Nanobody variants against TsaE

The target was the tRNA threonylcarbamoyladenosine biosynthesis protein TsaE from Planctomycetota.

Target sequence: MNILRENRDDLSSTTLHMQTRGVEETVMLGNRIGALLQPSDVIALIGQLGAGKTHLVKGIAEGVGIKDRSVVTSPSYILMNHYRGKLPIYHFDAYRLESPEEMYDIDCMEFFWGDGVSVIEWADKIMECLPDEHINITMETINNTTRDILISYSGERHKDFMKGLRVMLSA

Starting nanobody, numbered sequentially along the chain: EVQLVESGGGVVQPGGSLRLSCVASRITVSTHPMAWYRQTPGNQRDWLATIESKGKTYYADSVKGRFTVSRDNAKNTVYLQMNSLRPEDTALYYCRDGNLNYWGQGTLVTVSS

Predicted structure:
């Protein structure tokens, strides 16, 4: 069962390029990602409206062990939703932010360095608030069912995460 | 094997100061984010402060202005300077390597009159 396709046009060890076909594959990718996450991991999730960001977060929630992924919705008015579990998810949506200062007002660093995983939709608006080393995921719509997905990191923190994810995709 | 060893804990009166040390082996503290946490019985570990590999520092609101995280790269050591200590600062203090998710064994700080 190899439903995820890696595009190896860019063979950098810090970058993984792939496509998903349909919501189910996007949720499955999220599940694989979630299974590899550790406390204080931060995911910057970037893509246009409708690219499938919240579907990916549903998968991530399932992968970290959150029992009812149906509670995952975009926190467009509240800024952050908290999904409880063994590895909690702090799900941010920066779409409506006017400035990065609004992230500091909610003490975002306590979440980023805390006991759970932070997943930030529209993170390009608040990149300066993120820890230097975080996971970047860019999603682009190719057609009605297909999404082009770029997963990358810098530094040393996420080396084992990426190695584990590549292993899952090669199987 | 990678080890993080905290020291410098002890008993101090309210308003006092302590400096905690975290000596690392088999990793280089200047290339990893390093963080301090504390834990009271029955509670989860609370994040206190981080020094990133490039030197930027962050603090939890509860300790901002009272605690300072720093490092000495030649000694491969991370420090937590704790000033104006309060009884609620009584806890087991841990050092963590954020990249490799390694924890020390902890050093106990007791603030009491």
């Amino acid at each position: 069962m190899n439903i995820l396709r890696e595009n190896r046009d860019d063979l950098s060890s810090t970058t993984l390029h792939m496509q998903t076909r349909g919501v189910e594959e996007t949720v499955m990718l999220g599940n694989r990602i979630g299974a590899l996450l550790q406390p204080s991991d931060v995911i910057a999730l970037i893509g246009q409206l409708g690219a499938g960001k919240t579907h990916l977060v549903k998968g991530i929630a399932e992968g970290v062990g959150i029992k009812d992924r149906s509670v995952v919705t975009s926190p467009s008015y509240i800024l952050m939703n908290h999904y409880r579990g063994k590895l909690p998810i702090y799900h941010f949506d920066a779409y409506r932010l006017e400035s990065p200062e609004e992230m500091y007002d909610i003490d975002c660093m306590e979440f980023f360095w805390g006991d759970g995983v932070s997943v930030i939709e529209w993170a390009d608006k608040i990149m300066e608030c993120l820890p230097d080393e975080h996971i970047n995921i860019t999603m682009e719509t190719i057609n009605n069912t297909t999404r082009d997905i770029l997963i990358s990191y810098s530094g040393e923190r996420h080396k084992d995460f990426m190695k584990g994810l590549r292993v899952m995709l090669s199987a | 094997e990678v080890q993080l060893v905290e020291s410098g804990g002890g008993v101090v009166q309210p308003g006092g100061s302590l400096r905690l040390s975290c000596v690392a082996s088999r990793i280089t503290v200047s290339t990893h984010p390093m963080a301090w946490y504390r834990q009271t019985p029955g509670n989860q570990r609370d994040w206190l402060a981080t020094i990133e590999s490039k030197g930027k520092t962050y603090y939890a609101d509860s300790v901002k202005g009272r605690f300072t995280v720093s490092r000495d790269n030649a000694k491969n050591t991370v420090y937590l300077q704790m000033n104006s200590l309060r009884p609620e600062d009584t806890a087991l203090y841990y050092c963590r390597d954020g990249n490799l998710n390694y924890w020390g064994q902890g050093t106990l700080v007791t603030v009491s009159s």

All structures and binding outcomes here were predicted by computation, and none was measured.

1. E52R, in CDR2 of the starting nanobody, gave a far poorer predicted binder. E52 had rested against target D132 and hydrogen-bonded to its backbone, despite their shared negative charge. Arginine offered the opposite charge, yet the variant could not be placed reliably on the target. The backbone bond and the fit of glutamate may have mattered more than the repulsion.

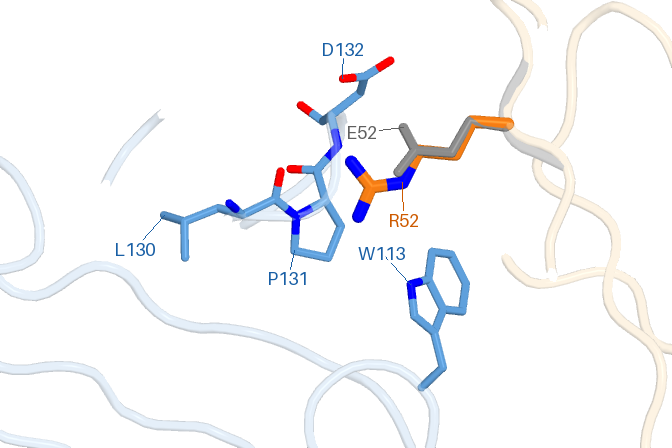
E52R on the earlier pose, near target W113, L130, P131 and D132, with the old side chain gray, the new one orange and target residues blue. In every panel, a dashed line is a polar contact in that particular model; a bond that most other predictions lack is treated as absent in the text.

2. Y58K, also in CDR2, ranked higher than the starting design and became the baseline. Lysine kept the packing that tyrosine had made against target M109 and added a hydrogen bond to the backbone of target L130. A long aliphatic stem ending in an amine suits both jobs, and the gain apparently outweighed the loss of a backbone hydrogen bond from framework D61 to target E110.

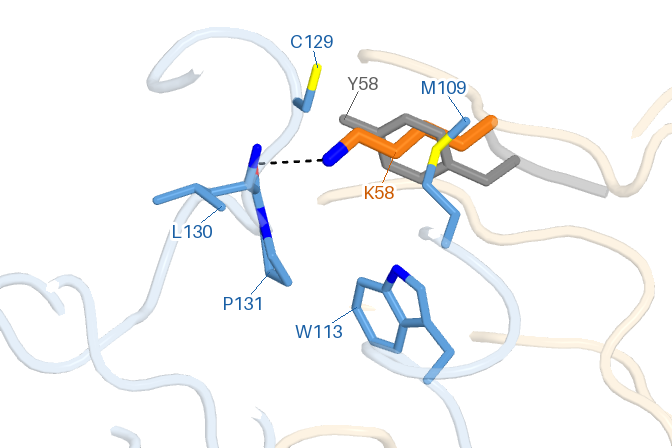
Y58K among target M109, W113, C129, L130 and P131.

3. With N99L in CDR3, the modelled interaction got much weaker. Asparagine had lain against target R157, and leucine touched both R157 and its neighbor E156, so lost contacts did not explain the drop. A purely nonpolar side chain may have been ill suited to these charged surroundings.

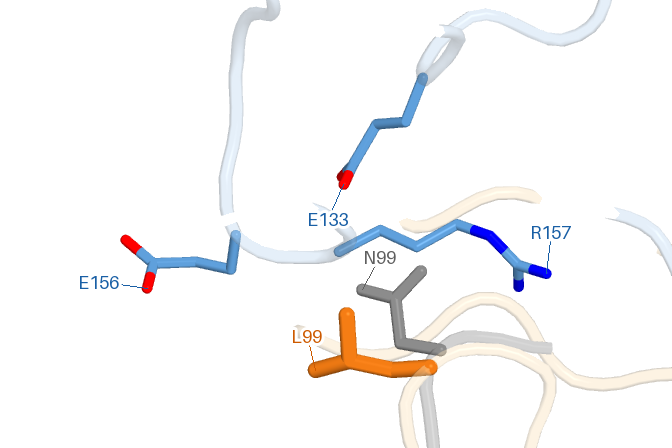
N99L beside target E133, E156 and R157.

4. T50H in CDR2, combined with R96Y and G98P in CDR3, ranked far lower. In the baseline, T50 had packed against target W113, R96 had hydrogen-bonded to target S40, and the G98 backbone had bonded to target R157. No dependable arrangement of the complex emerged. Two new rings and a restricted backbone arrived together, so the loss could not be assigned to one mutation.

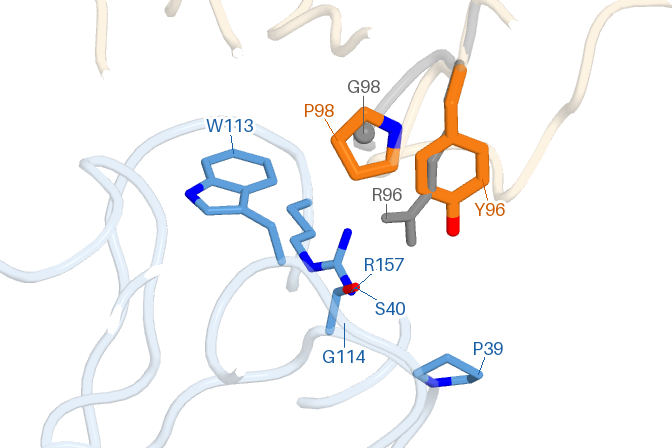
R96Y and G98P on the earlier pose, with target P39, S40, W113, G114 and R157.

5. N99H left the ranking essentially unchanged, and the baseline kept asparagine. Histidine retained the contact with target R157, reached target E133 and E156, and hydrogen-bonded to E133, all without a clear benefit. Set beside the leucine result, this suggested that polarity at position 99 mattered more than the extent of contact.

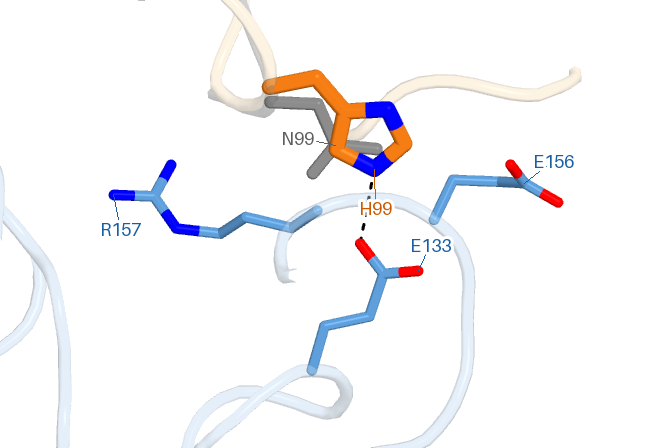
N99H beside target E133, E156 and R157.

6. The CDR3 pair R96K and N101D made a much poorer predicted binder. R96 had supplied the hydrogen bond to target S40, while N101 had only grazed target P39. The variant's position on the target was too uncertain to read contacts from. Lysine preserves charge but lacks arginine's reach and branched bonding group, which was one possible cause; the new negative charge at 101 was another.

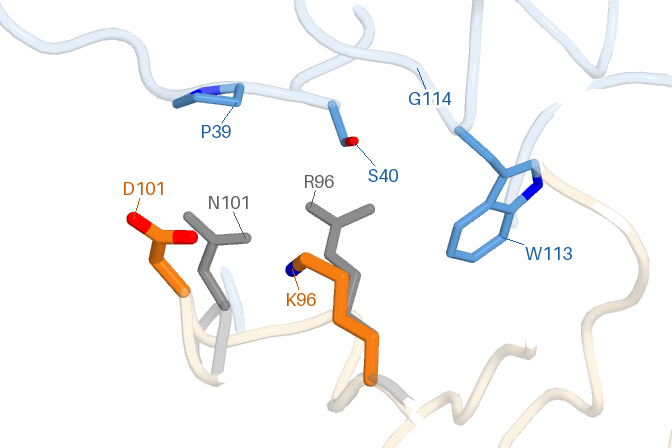
R96K and N101D on the earlier pose, with target P39, S40, W113 and G114.

7. T50W and K58L, both in CDR2, weakened the modelled interaction greatly, leaving no trustworthy placement. The small T50 had sat directly against target W113, where a second tryptophan may not have had room. Leucine also lacked the amine with which K58 could bond to the backbone of target L130. The two effects were not separated.

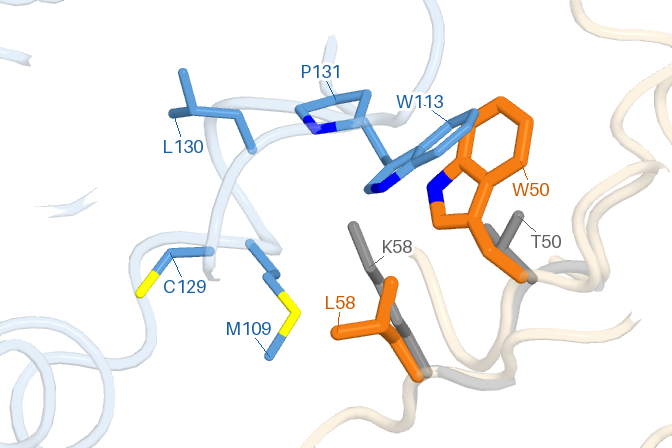
K58L and T50W on the earlier pose, with target M109, W113, C129, L130 and P131.

8. K54R in CDR2 together with N101A in CDR3 ranked lower. Both positions lay at the fringe of the interface. Residue 54 only brushed target D132 as either lysine or arginine, and alanine gave up the faint contact between N101 and target P39. Such small differences did not clearly account for the decline.

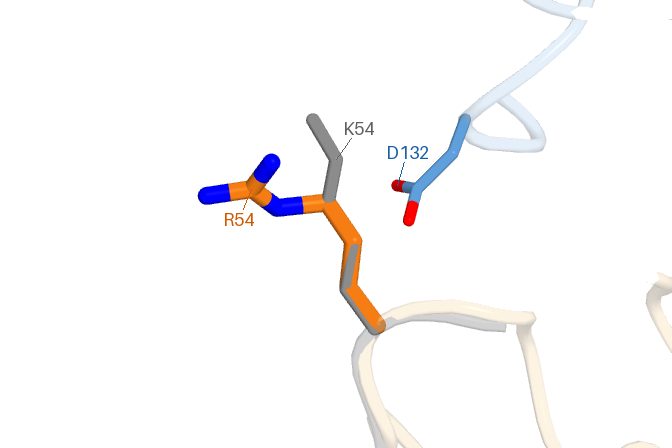
K54R next to target D132.

9. K56H in CDR2 and G98H in CDR3 produced a far better predicted binder, and both joined Y58K in the baseline. Position 56 exchanged a salt bridge with target D132 for a hydrogen bond. H98 kept the backbone bond that glycine had made to target R157, added another hydrogen bond to it, and packed against target S40, W113 and R157. Filling space that glycine had left empty was a plausible source of the gain, although neither mutation was tested alone.

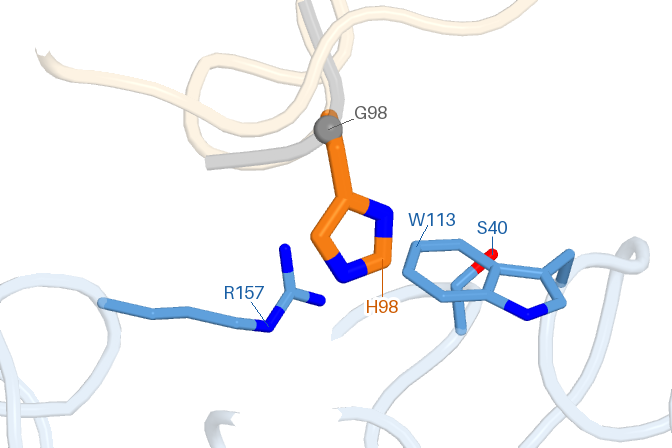
G98H among target S40, W113 and R157.

10. The variant carrying E52K, K58Y and H98Y ranked far below the new baseline and had no well-defined binding position. E52 had packed against target W113 and D132 and bonded to the D132 backbone. K58 by now formed a salt bridge with target D132 as well as its bond to L130, and H98 had bonded to target R157. Any of these polar contacts could have been a costly loss.

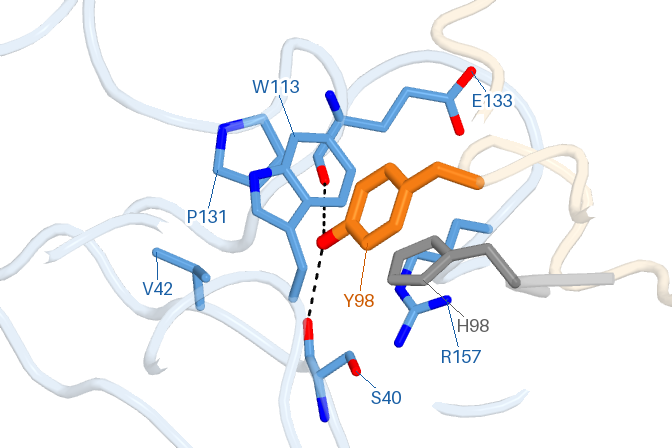
H98Y with target S40, V42, W113, P131, E133 and R157.

11. With just E52K and H98Y, the modelled interaction again got much weaker. Keeping K58 was therefore not enough to restore a reliable complex. The charge reversal at 52 resembled E52R, which made it a reasonable suspect, but tyrosine might also have been too large for the space H98 occupied among target S40, W113 and R157.

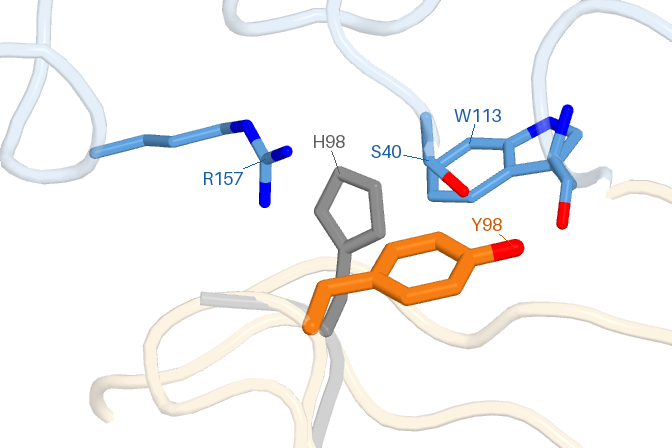
H98Y on the earlier pose, with target S40, W113 and R157.

12. K58Y alone, a return to the starting residue, was a poorer predicted binder. Tyrosine lay against target M109 and W113 but gave up lysine's bond to the L130 backbone and its salt bridge with D132. Binder H56 also lost its hydrogen bond to target D132, while binder D61 regained its bond to target E110. Lysine had now outranked tyrosine in two backgrounds, possibly because it engaged the target loop holding L130.

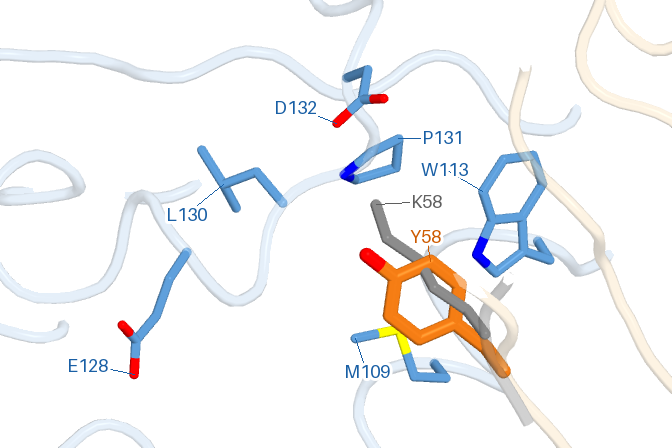
K58Y among target M109, W113, E128, L130, P131 and D132.

13. E52K, H56Y and N99Q together ranked far lower. The nanobody adopted a different pose, in which K52 formed a salt bridge with target D107, Y56 had no consistent partner, and Q99 scarcely reached target E101. The former contacts of these positions with target W113, D132 and R157 were gone, and the new salt bridge evidently did not compensate.

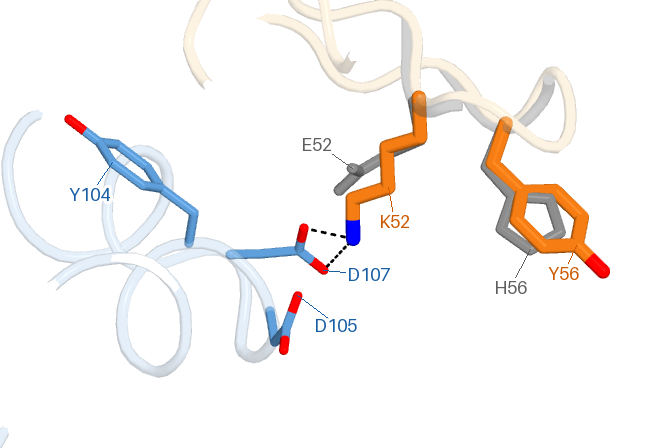
E52K and H56Y near target Y104, D105 and D107, with the earlier binder laid onto the variant's pose.

14. Combining E52R and S53N in CDR2 with H98Q gave a much poorer predicted binder, whose placement was uncertain. S53 had made only glancing contact with target E133, whereas E52 and H98 had both packed against target W113 and formed hydrogen bonds nearby. E52R had caused a large drop by itself earlier and may have sufficed here.

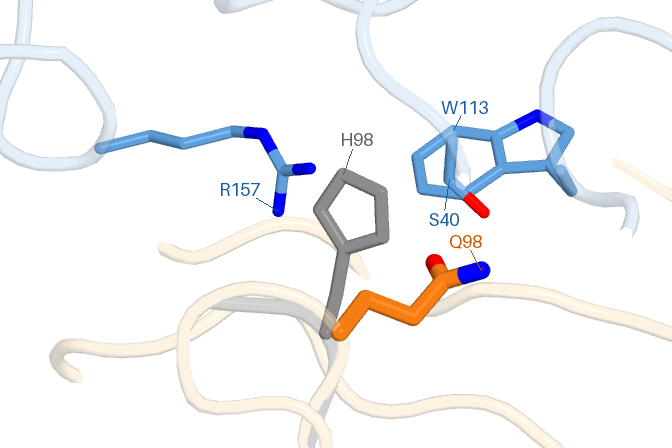
H98Q on the earlier pose, with target S40, W113 and R157.

15. P33A in CDR1, with K58W and H98P, made the modelled interaction stronger, and all three entered the baseline. A33 touched target W113 as proline had. W58 traded lysine's polar bonds for packing against target M109, W113 and C129, and P98 kept only the W113 contact of histidine. Elsewhere, binder E52 gained packing on target P131, binder R96 bonded to the backbone of target P39, and binder N101 settled against P39. A closer nonpolar fit around W113 may have repaid the lost bonds, though no single mutation could be credited. The result also showed that P98, present in variant 4, could be accommodated in this setting.

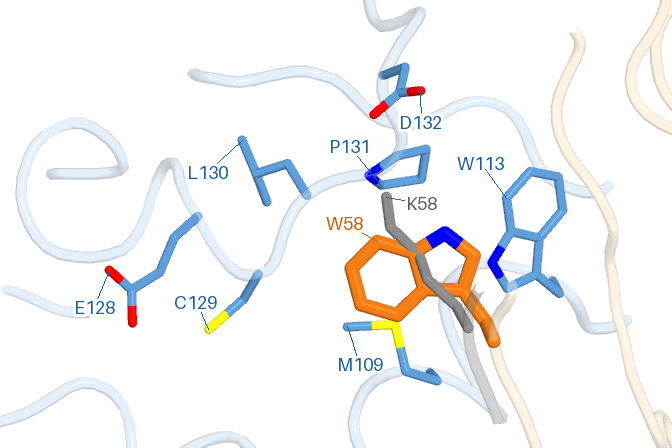
K58W among target M109, W113, E128, C129, L130, P131 and D132.

16. S53G with P98Q ranked lower. Glycine lost the marginal contact of S53 with target E133, and although glutamine still touched target W113, binder N101 no longer packed against target P39. Both mutations allow more backbone freedom, so looser CDR loops were a possible explanation.

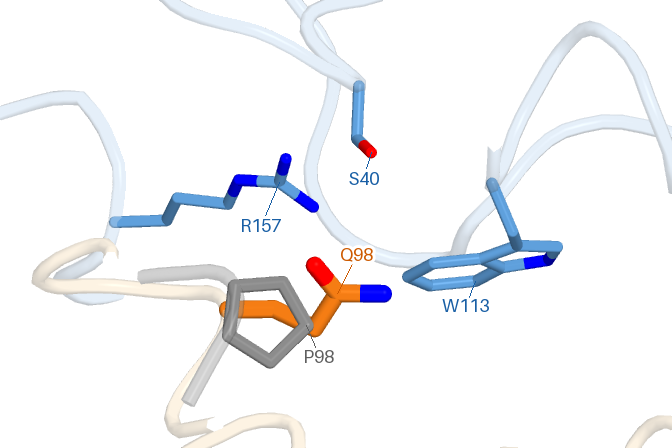
P98Q beside target S40, W113 and R157.

17. E52Y paired with N99R left the modelled interaction far weaker, with no credible pose to inspect. Tyrosine replaced a glutamate that had fitted against target W113, P131 and D132 and bonded to the D132 backbone. Arginine brought a positive charge to the position next to target R157. Crowding at the first site or repulsion at the second could have been responsible.

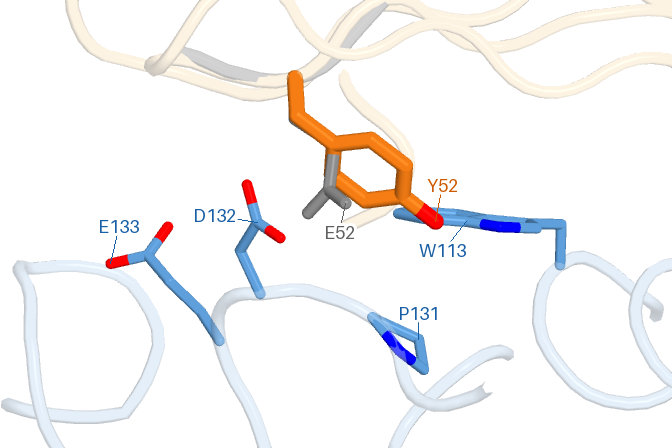
E52Y on the earlier pose, with target W113, P131, D132 and E133.

The best design overall was variant 15, which carried P33A, K56H, Y58W and G98P relative to the start. It was a far better predicted binder than the starting nanobody, and its interface was modelled with confidence.

Final sequence: EVQLVESGGGVVQPGGSLRLSCVASRITVSTHAMAWYRQTPGNQRDWLATIESKGHTWYADSVKGRFTVSRDNAKNTVYLQMNSLRPEDTALYYCRDPNLNYWGQGTLVTVSS

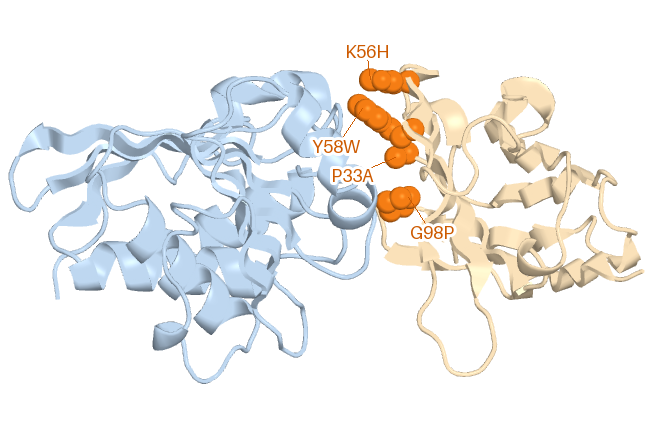
The final complex, with the target pale blue, the binder pale orange and side chains that differ from the start as orange spheres.

The predictions favored a binder that enclosed target W113. Compact A33, T50 and P98 lay against it, framework Y37 hydrogen-bonded to its backbone, and the large rings of W47 and W58 covered both it and target M109. At binder position 58, lysine outranked tyrosine, while tryptophan was favored as part of a set with A33 and P98. At position 98, histidine and proline each featured in a gain, always alongside other mutations.

Around this core, the predictions favored polar side chains on the binder: E52 and H56 hydrogen-bonding to target D132, R96 bonding to target P39 and S40, N101 against P39, and asparagine or histidine at 99 beside target R157. The clearest things to avoid were arginine at 52 and leucine at 99, each tested alone; bulky residues at 50 and replacements of R96 ranked far lower too, but were seen only in combinations. Every variant that replaced E52 ranked far lower, so the predictions favored keeping that glutamate even beside the negative charge of target D132.